# Substitutions in a minibinder against ribonuclease P protein component

The target is the ribonuclease P protein component from Bdellovibrionales.

Target sequence: MANNPKPLKRSSDFLEISSKGRKIKAAPWLLLQVLPSPDGSNYYGLTISRKVGSSVIRNRLKRWVRNCVRSEKWPEQFNSKKVVFVFRPQSADGFYKQLKYAQFRELYKKL

Starting binder sequence: SLADLSRKELENFLEHMAYYLEDGDDEDEFEFDEEDKAAIRSYYRKYGSESSEFGEALALAVNYIEANE

Modelled complex:
């Protein structure tokens, strides 16, 4: 598994990335925040608003991100980058309950 | 630093981090920086007893910090 990203873990990293990172709208419900990685390593993180859904839904989204970063190729555009996957609230009732892993995985693979 | 955020900005930050604070596991390894811990504790002393989303978010964050000390 080439270049698996390491998880971001510091609150300062999330704050810096949210304020200074380049933003990519991968979908209406998924924003990516991208910042250069000074040490050249690949990093990933995620943020999931409480308004997205229950703890069950949020944990499912966490597992989707982890599955993709570990089993799929890390996108070349994110080489030497810190990338945060931001799941955004949606006004449509039950949006995330109906969302499927395959939809997320296909979006991820197109990055 | 979280100390530089307004109350609304901090509430929003903590809301987005709630996944780590409530749902996190050993693989996440999320940590507040020391300066950020101090800021959270300061806000908690003022607002932690509020019957509000902000008070609840602060309590959750403090519980997380203390559980990992």
């Amino acid at each position: 598994m080439a270049n698996n990203p390491k998880p971001l873990k510091r609150s300062s990293d999330f704050l810096e990335i949210s304020s200074k990172g380049r933003k990519i709208k991968a979908a209406p419900w998924l924003l990516l925040q991208v910042l250069p990685s000074p040490d050249g390593s690949n990093y990933y993180g995620l943020t999931i608003s409480r308004k997205v859904g229950s703890s069950v839904i949020r944990n499912r989204l966490k597992r989707w991100v982890r599955n993709c970063v570990r089993s799929e190729k890390w996108p070349e555009q994110f080489n030497s980058k810190k990338v945060v996957f931001v799941f955004r609230p949606q006004s449509a009732d039950g949006f995330y309950k109906q969302l499927k892993y395959a939809q997320f995985r296909e979006l991820y693979k197109k990055l | 630093s979280l100390a530089d955020l307004s109350r609304k900005e901090l509430e929003n930050f903590l809301e987005h981090m709630a996944y780590y604070l409530e749902d996190g596991d050993d693989e996440d390894e999320f940590e507040f920086d020391e300066e950020d811990k101090a800021a959270i504790r300061s806000y908690y002393r003022k607002y932690g007893s509020e019957s509000s989303e902000f008070g609840e978010a602060l309590a959750l964050a403090v519980n997380y910090i203390e559980a990992n000390e």

All structures and outcomes reported here come from computed predictions of the interface, not from measurements.

(1) With F30I, predicted binding weakens relative to the starting design, which serves as the current lead. F30 lies in a binder loop and rests against target S11 and F14. The mutant cannot be placed reliably on the target, so its contacts are unknown. A shorter, branched side chain may be a poor replacement for the flat ring next to target F14.

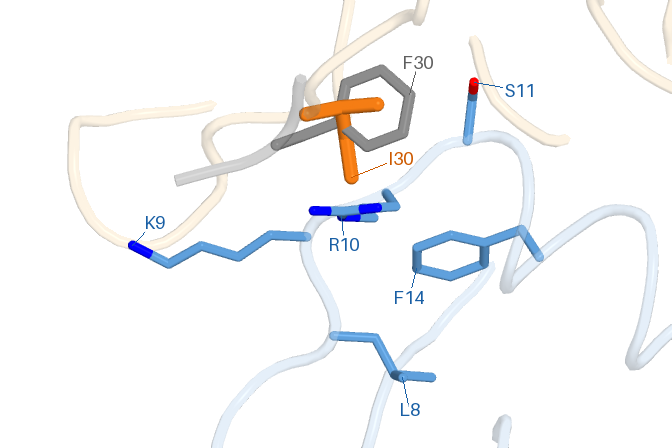
Binder substitution F30I, with the old side chain in gray, the new one in orange and target residues, including S11 and F14, in blue. Dashes in these pictures mark polar contacts in a single prediction; some don't hold up in repeat predictions, and the text doesn't count them.

(2) For the D25S mutant, we expect binding on par with the current lead's. The loop aspartate forms salt bridges with target K62 and R66, whereas serine only hydrogen-bonds to K62. Elsewhere, binder E15 gains a hydrogen bond to the target R50 backbone, and the binder D23 backbone loses its bond to target K62. The charge at position 25 appears dispensable, but removing it brings no advantage and D25 stays.

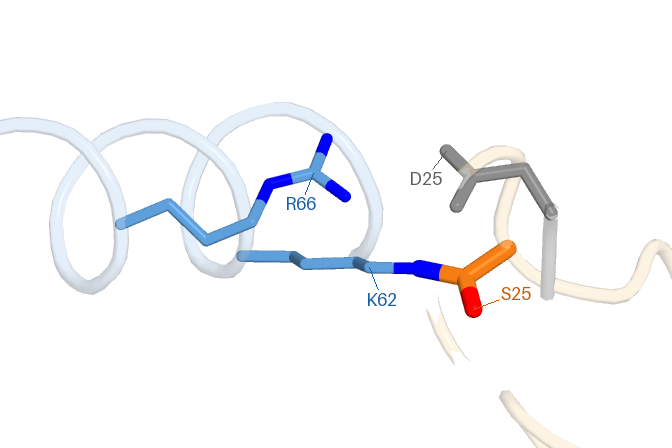
Binder substitution D25S beside target K62 and R66.

(3) Applied to this binder, E29Y is predicted to be neutral for binding. The loop glutamate lies against target K9 and pairs with its charge; tyrosine keeps only the packing. Binder D23 also loses its hydrogen bonds to target S55 and K62. The salt bridge at position 29 seems to add little, and the lead is unchanged.

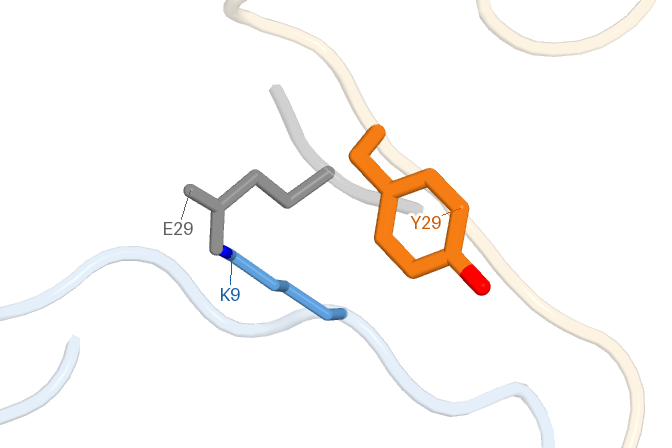
Binder substitution E29Y beside target K9.

(4) With L60I, modelled binding holds steady. Position 60, in the binder's third helix, only grazes target R50 with either side chain, which probably explains the tolerance. Binder E56 gains a salt bridge to target R50, while binder E22 loses its bridge to target R58 and binder H16 its packing against target T47. The substitution is not kept.

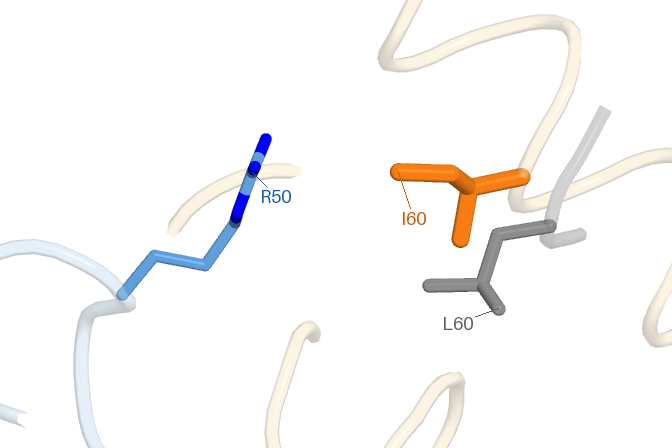
Binder substitution L60I near target R50.

(5) For the E27Y mutant, we expect weaker binding than the current lead's. In the binder's acidic loop, E27 lies along target R66 and forms salt bridges with both R66 and R70. The prediction gives no dependable bound arrangement for the mutant. A neutral ring cannot balance the arginines' charge, so loss of the acid is a plausible cause.

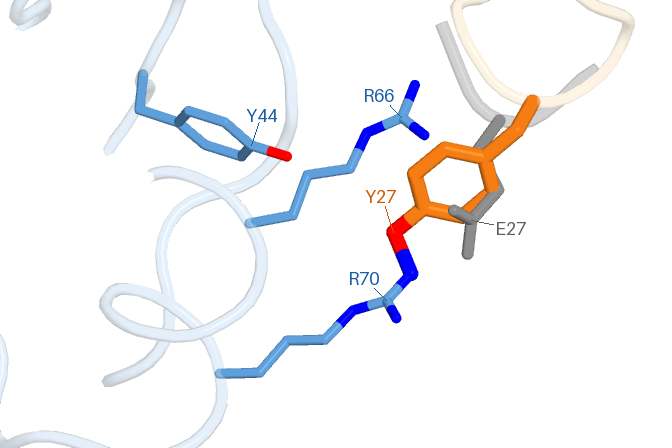
Binder substitution E27Y with target Y44, R66 and R70.

(6) F13V is predicted to be detrimental to binding the target. F13 projects from the binder's first helix onto a hydrophobic patch formed by target F14 and L15. The mutant's placement is too uncertain to assign contacts. Valine may be too short to cover the patch, and its branching near the backbone is also less suited to a helix.

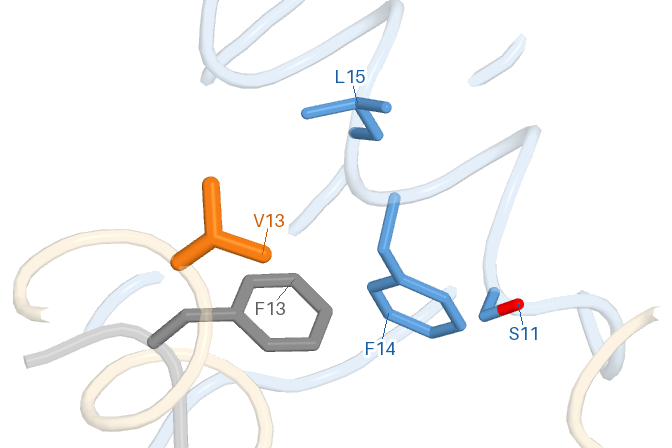
Binder substitution F13V with target S11, F14 and L15.

(7) With Y20F, predicted binding is essentially unchanged. Y20, in the binder's first helix, contacts target F14 and hydrogen-bonds to the backbone of target L46. Phenylalanine preserves the packing but lacks that bond, while binder Y19 gains contact with target T47. The ring appears to matter more than its hydroxyl. The lead retains Y20.

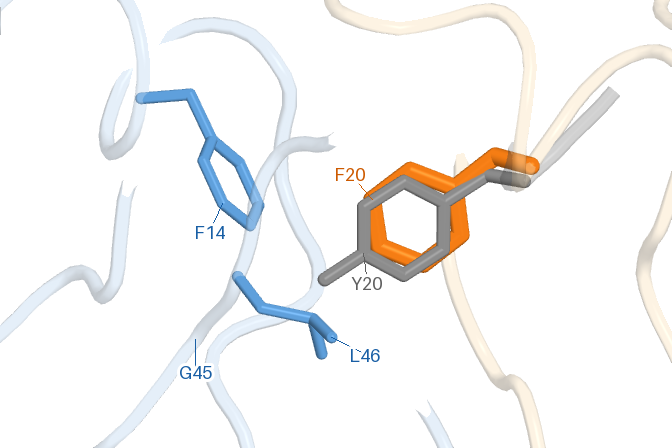
Binder substitution Y20F with target F14, G45 and L46.

(8) The F30W mutant is expected to bind more weakly than the current lead. Tryptophan keeps phenylalanine's contacts with target S11 and F14 and also reaches K9, but binder H16 loses contact with target T47. The larger ring may shift how the binder sits. Together with F30I, this suggests a site suited to the particular size and shape of phenylalanine.

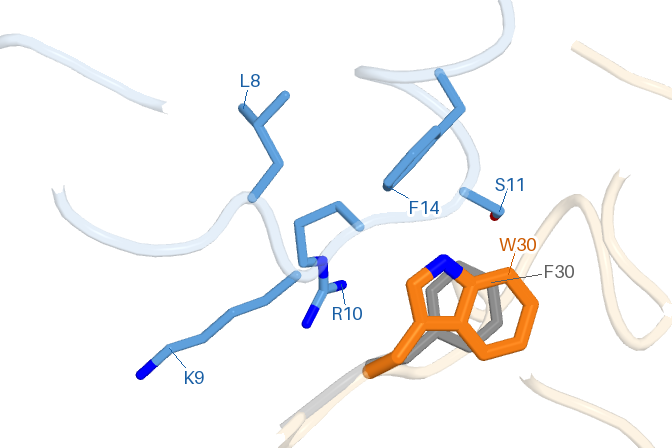
Binder substitution F30W with target K9, S11 and F14.

(9) Applied to this binder, D33Y is predicted to be strongly detrimental to binding. The loop aspartate forms a salt bridge with target R10 and hydrogen-bonds to target S12, while its backbone bonds to target S11. No reliable complex emerges for the mutant. A bulky, uncharged ring probably cannot reproduce this compact polar network.

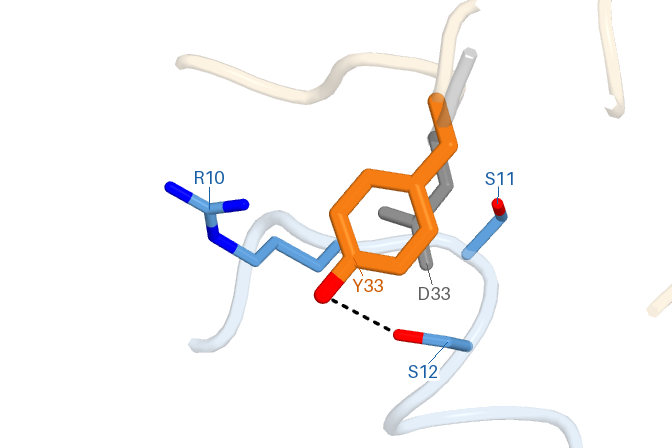
Binder substitution D33Y with target R10, S11 and S12.

(10) With D33H, predicted binding weakens sharply. The mutant again has no trustworthy placement to compare with the aspartate's bonds to target R10, S11 and S12. Histidine is smaller than tyrosine and can form hydrogen bonds, yet it also fares badly. This points to a need for negative charge, a short side chain or both.

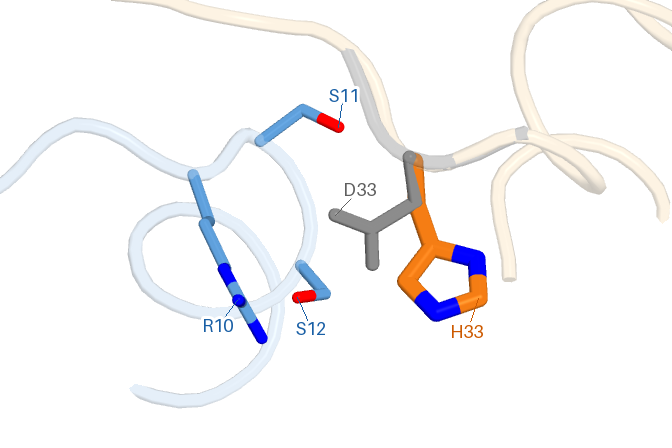
Binder substitution D33H with target R10, S11 and S12.

(11) For the L5F mutant, we expect binding comparable to the current lead's. Either side chain reaches target L15 from the binder's N-terminal loop. The contacts of binder F13 with target F14 and binder H16 with target T47 disappear, as does the bond from the binder D23 backbone to target K62, with no evident net cost. Position 5 seems to accept either hydrophobic residue, and leucine stays.

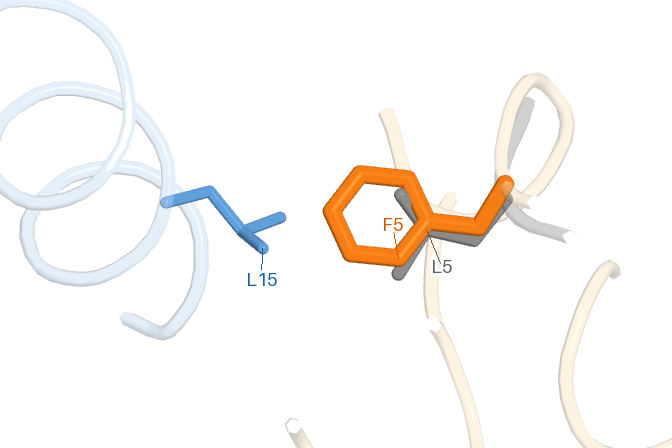
Binder substitution L5F beside target L15.

(12) A18I is predicted to be neutral for binding the target. A18, in the binder's first helix, sits against target R50, and isoleucine does the same. Binder E56 also gains a salt bridge to that arginine. There appears to be room for a larger side chain but no reward for it, so the starting design remains the lead.

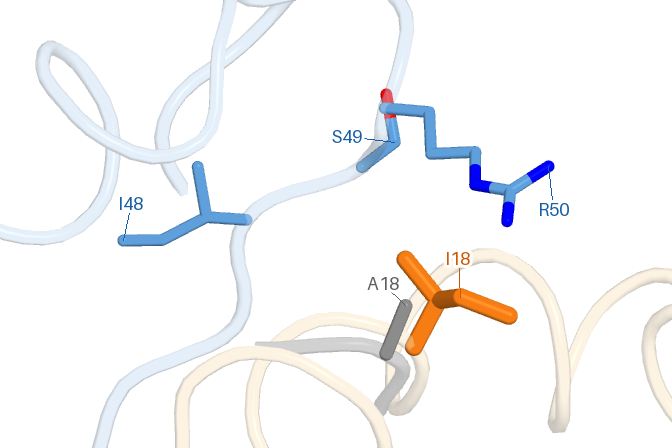
Binder substitution A18I with target I48, S49 and R50.

(13) With H16Q, predicted binding improves. H16, in the binder's first helix, meets a target strand, lying against T47 and sharing a backbone-to-backbone hydrogen bond with I48. Glutamine keeps the packing and adds a hydrogen bond to target T47, although the backbone bond is absent from this model. Its flexible amide may suit the threonine better than a rigid ring does. This mutant becomes the current lead.

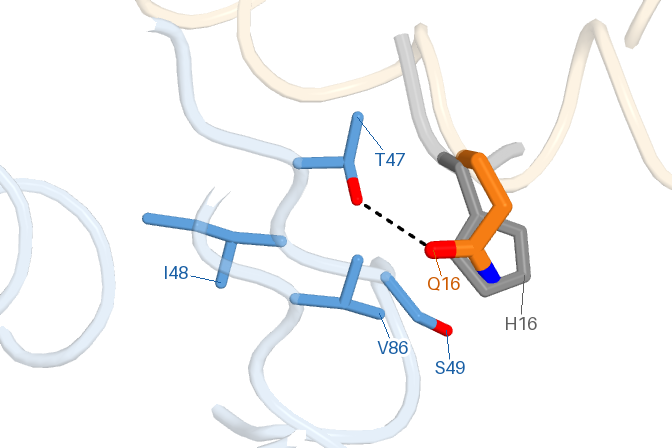
Binder substitution H16Q with target T47, I48, S49 and V86.

(14) For the A18G mutant, we expect weaker binding than that of the current lead, which now carries H16Q. Alanine packs against target R50, whereas glycine only skims target I48 and R50; binder L60 now contacts the arginine. Since isoleucine was tolerated, position 18 appears to need at least a methyl group, either for packing or to steady the helix.

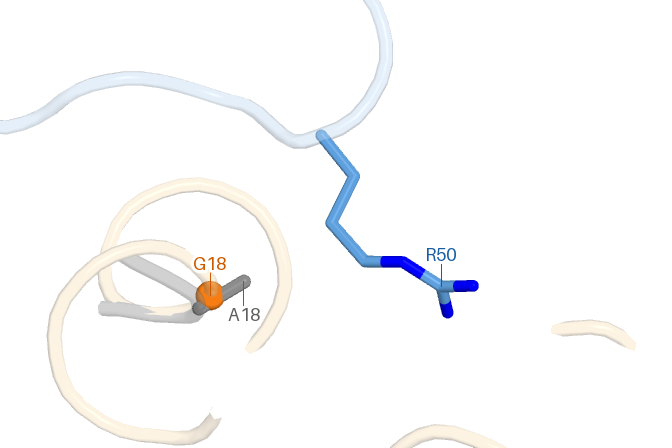
Binder substitution A18G beside target R50.

(15) Applied to the current lead, Y19F is predicted to be neutral for binding. In the lead, Y19 of the first helix lies against target L46, I48 and K62 and hydrogen-bonds to the lysine. Phenylalanine keeps the packing and gives up the bond, suggesting that the hydroxyl contributes little. The substitution is not carried forward.

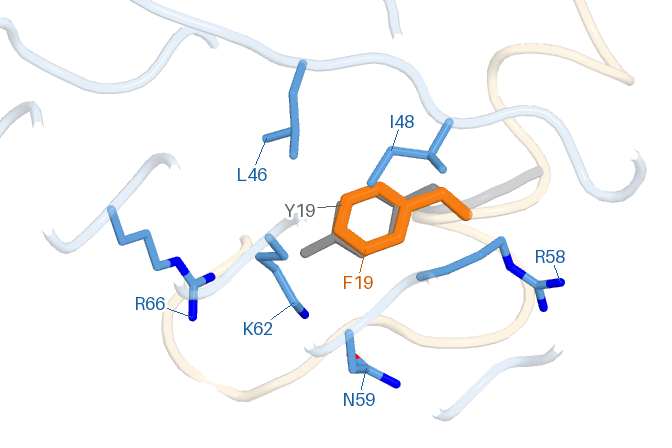
Binder substitution Y19F with target L46, I48 and K62.

(16) With Y20W, modelled binding weakens greatly. In the current lead, Y20 contacts target F14 and L46 and hydrogen-bonds to the L46 backbone. Tryptophan retains the bond and the F14 contact but no longer packs against L46. That difference alone hardly explains so large a drop. Given the tolerance for phenylalanine, the fused ring may be too bulky for the site.

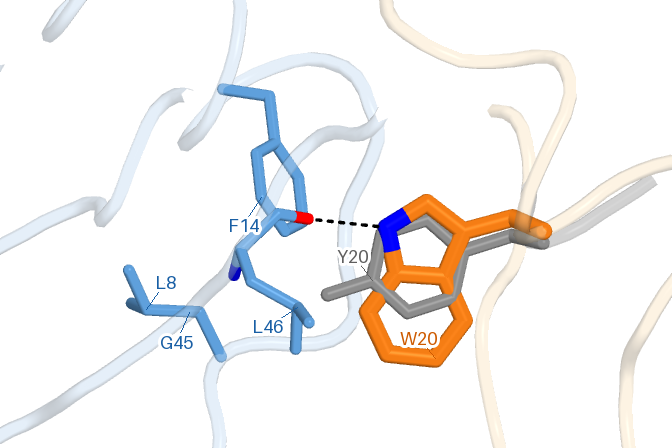
Binder substitution Y20W with target L8, F14, G45 and L46.

(17) The E15F mutant is expected to bind less well than the current lead. E15, in the binder's first helix, touches and hydrogen-bonds to target S49 and also bonds to the target R50 backbone. Phenylalanine merely rests on R50. Binder Q16 also loses its hydrogen bond and packing with target T47, and binder L2 leaves target L15. Position 15 probably favors a side chain that can accept hydrogen bonds.

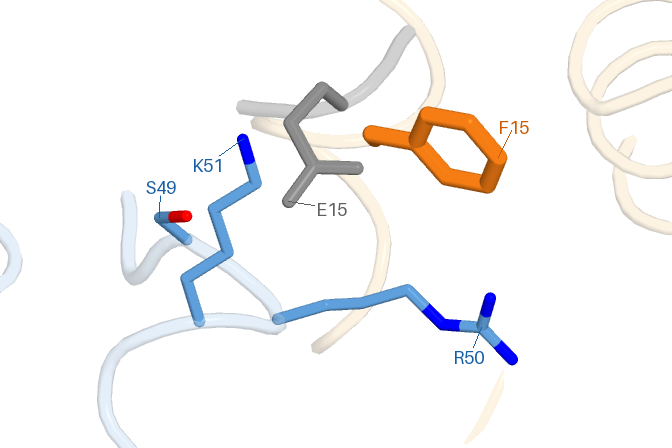
Binder substitution E15F with target S49, R50 and K51.

(18) E31D is predicted to be detrimental to binding the target. The backbone of this loop residue pairs with those of target K9 and S11 in either form, but only glutamate makes a salt bridge to target R10. The binder F32 backbone gains a hydrogen bond to that arginine, while binder Y20 loses its packing against target L46. With the charge unchanged, the shorter reach of aspartate is the likely cause.

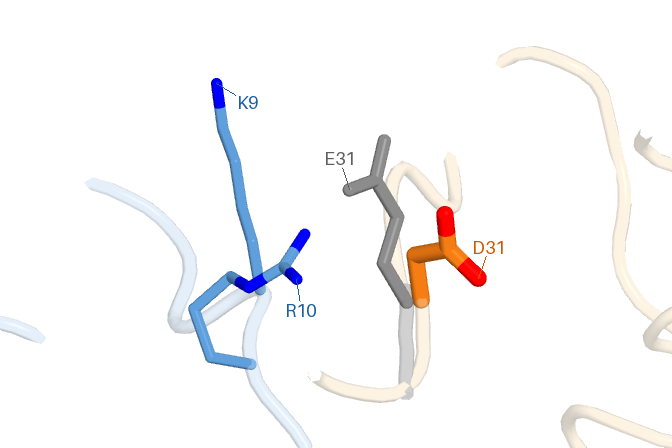
Binder substitution E31D beside target K9 and R10.

(19) With Y19G, predicted binding improves. The tyrosine's packing against target L46, I48 and K62 disappears, and glycine makes only a backbone hydrogen bond to K62. Binder E15 now packs against target R50 and binder D33 against target R10, while binder Q16 loses its contacts with target T47 and binder L2 its contact with target L15. These changes do not readily explain the gain, although removing the ring may let the binder settle more favorably. This mutant becomes the current lead.

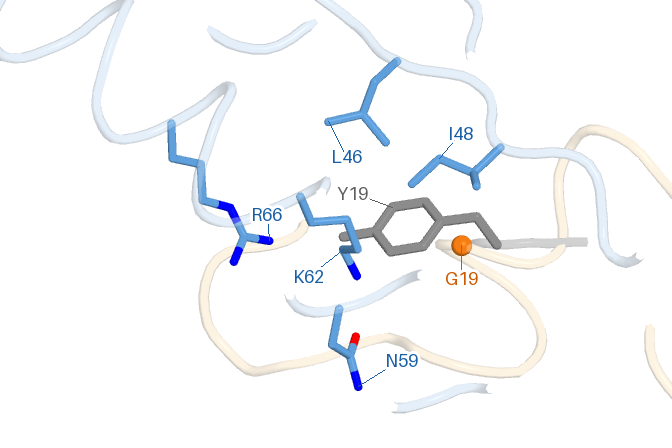
Binder substitution Y19G with target L46, I48 and K62.

The best design overall carries H16Q and Y19G. Its interface is modelled with confidence, and it is predicted to bind far better than the starting design.

Final binder sequence: SLADLSRKELENFLEQMAGYLEDGDDEDEFEFDEEDKAAIRSYYRKYGSESSEFGEALALAVNYIEANE

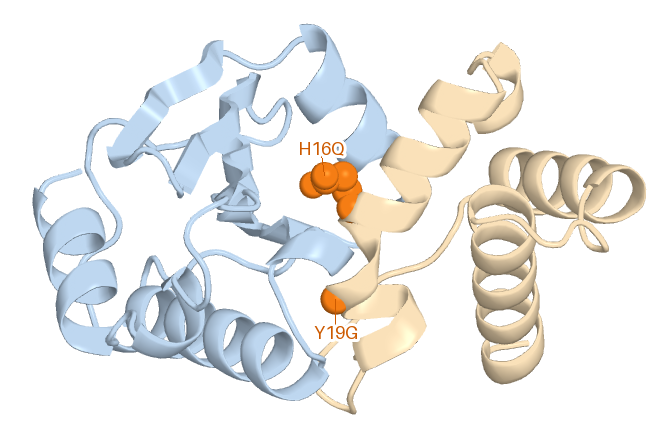
The final complex, with the target in pale blue, the binder in pale orange and the substituted positions, H16Q and Y19G, as orange spheres.

The predictions favor a binder that covers target F14 and L15 with aromatic rings of moderate size: phenylalanine at binder positions 13 and 30, and tyrosine or phenylalanine at 20. Valine at 13, isoleucine at 30 and tryptophan at 20 or 30 are best avoided.

Around this patch, they favor acids matched to the target's basic and polar groups: binder E27 toward target R66 and R70, binder E31 and D33 toward target R10 through S12, and binder E15 toward target S49 and R50. The rings tried at 15, 27 and especially 33 are disfavored, as is a shorter acid at 31. Binder E22, D23 and D28 also form salt bridges, but their importance is untested. Binder positions 5, 25, 29 and 60 each tolerate the replacement tried.

Along the binder's first helix, the predictions favor glutamine at 16, at least an alanine-sized side chain at 18, and glycine over an aromatic ring at 19. In the final model, Q16 pairs with the backbone of target I48 and lies against target S49, so its earlier bond to target T47 does not appear essential. The preference for glycine is specific to its position, since it helps predicted binding at 19 and harms it at neighboring 18.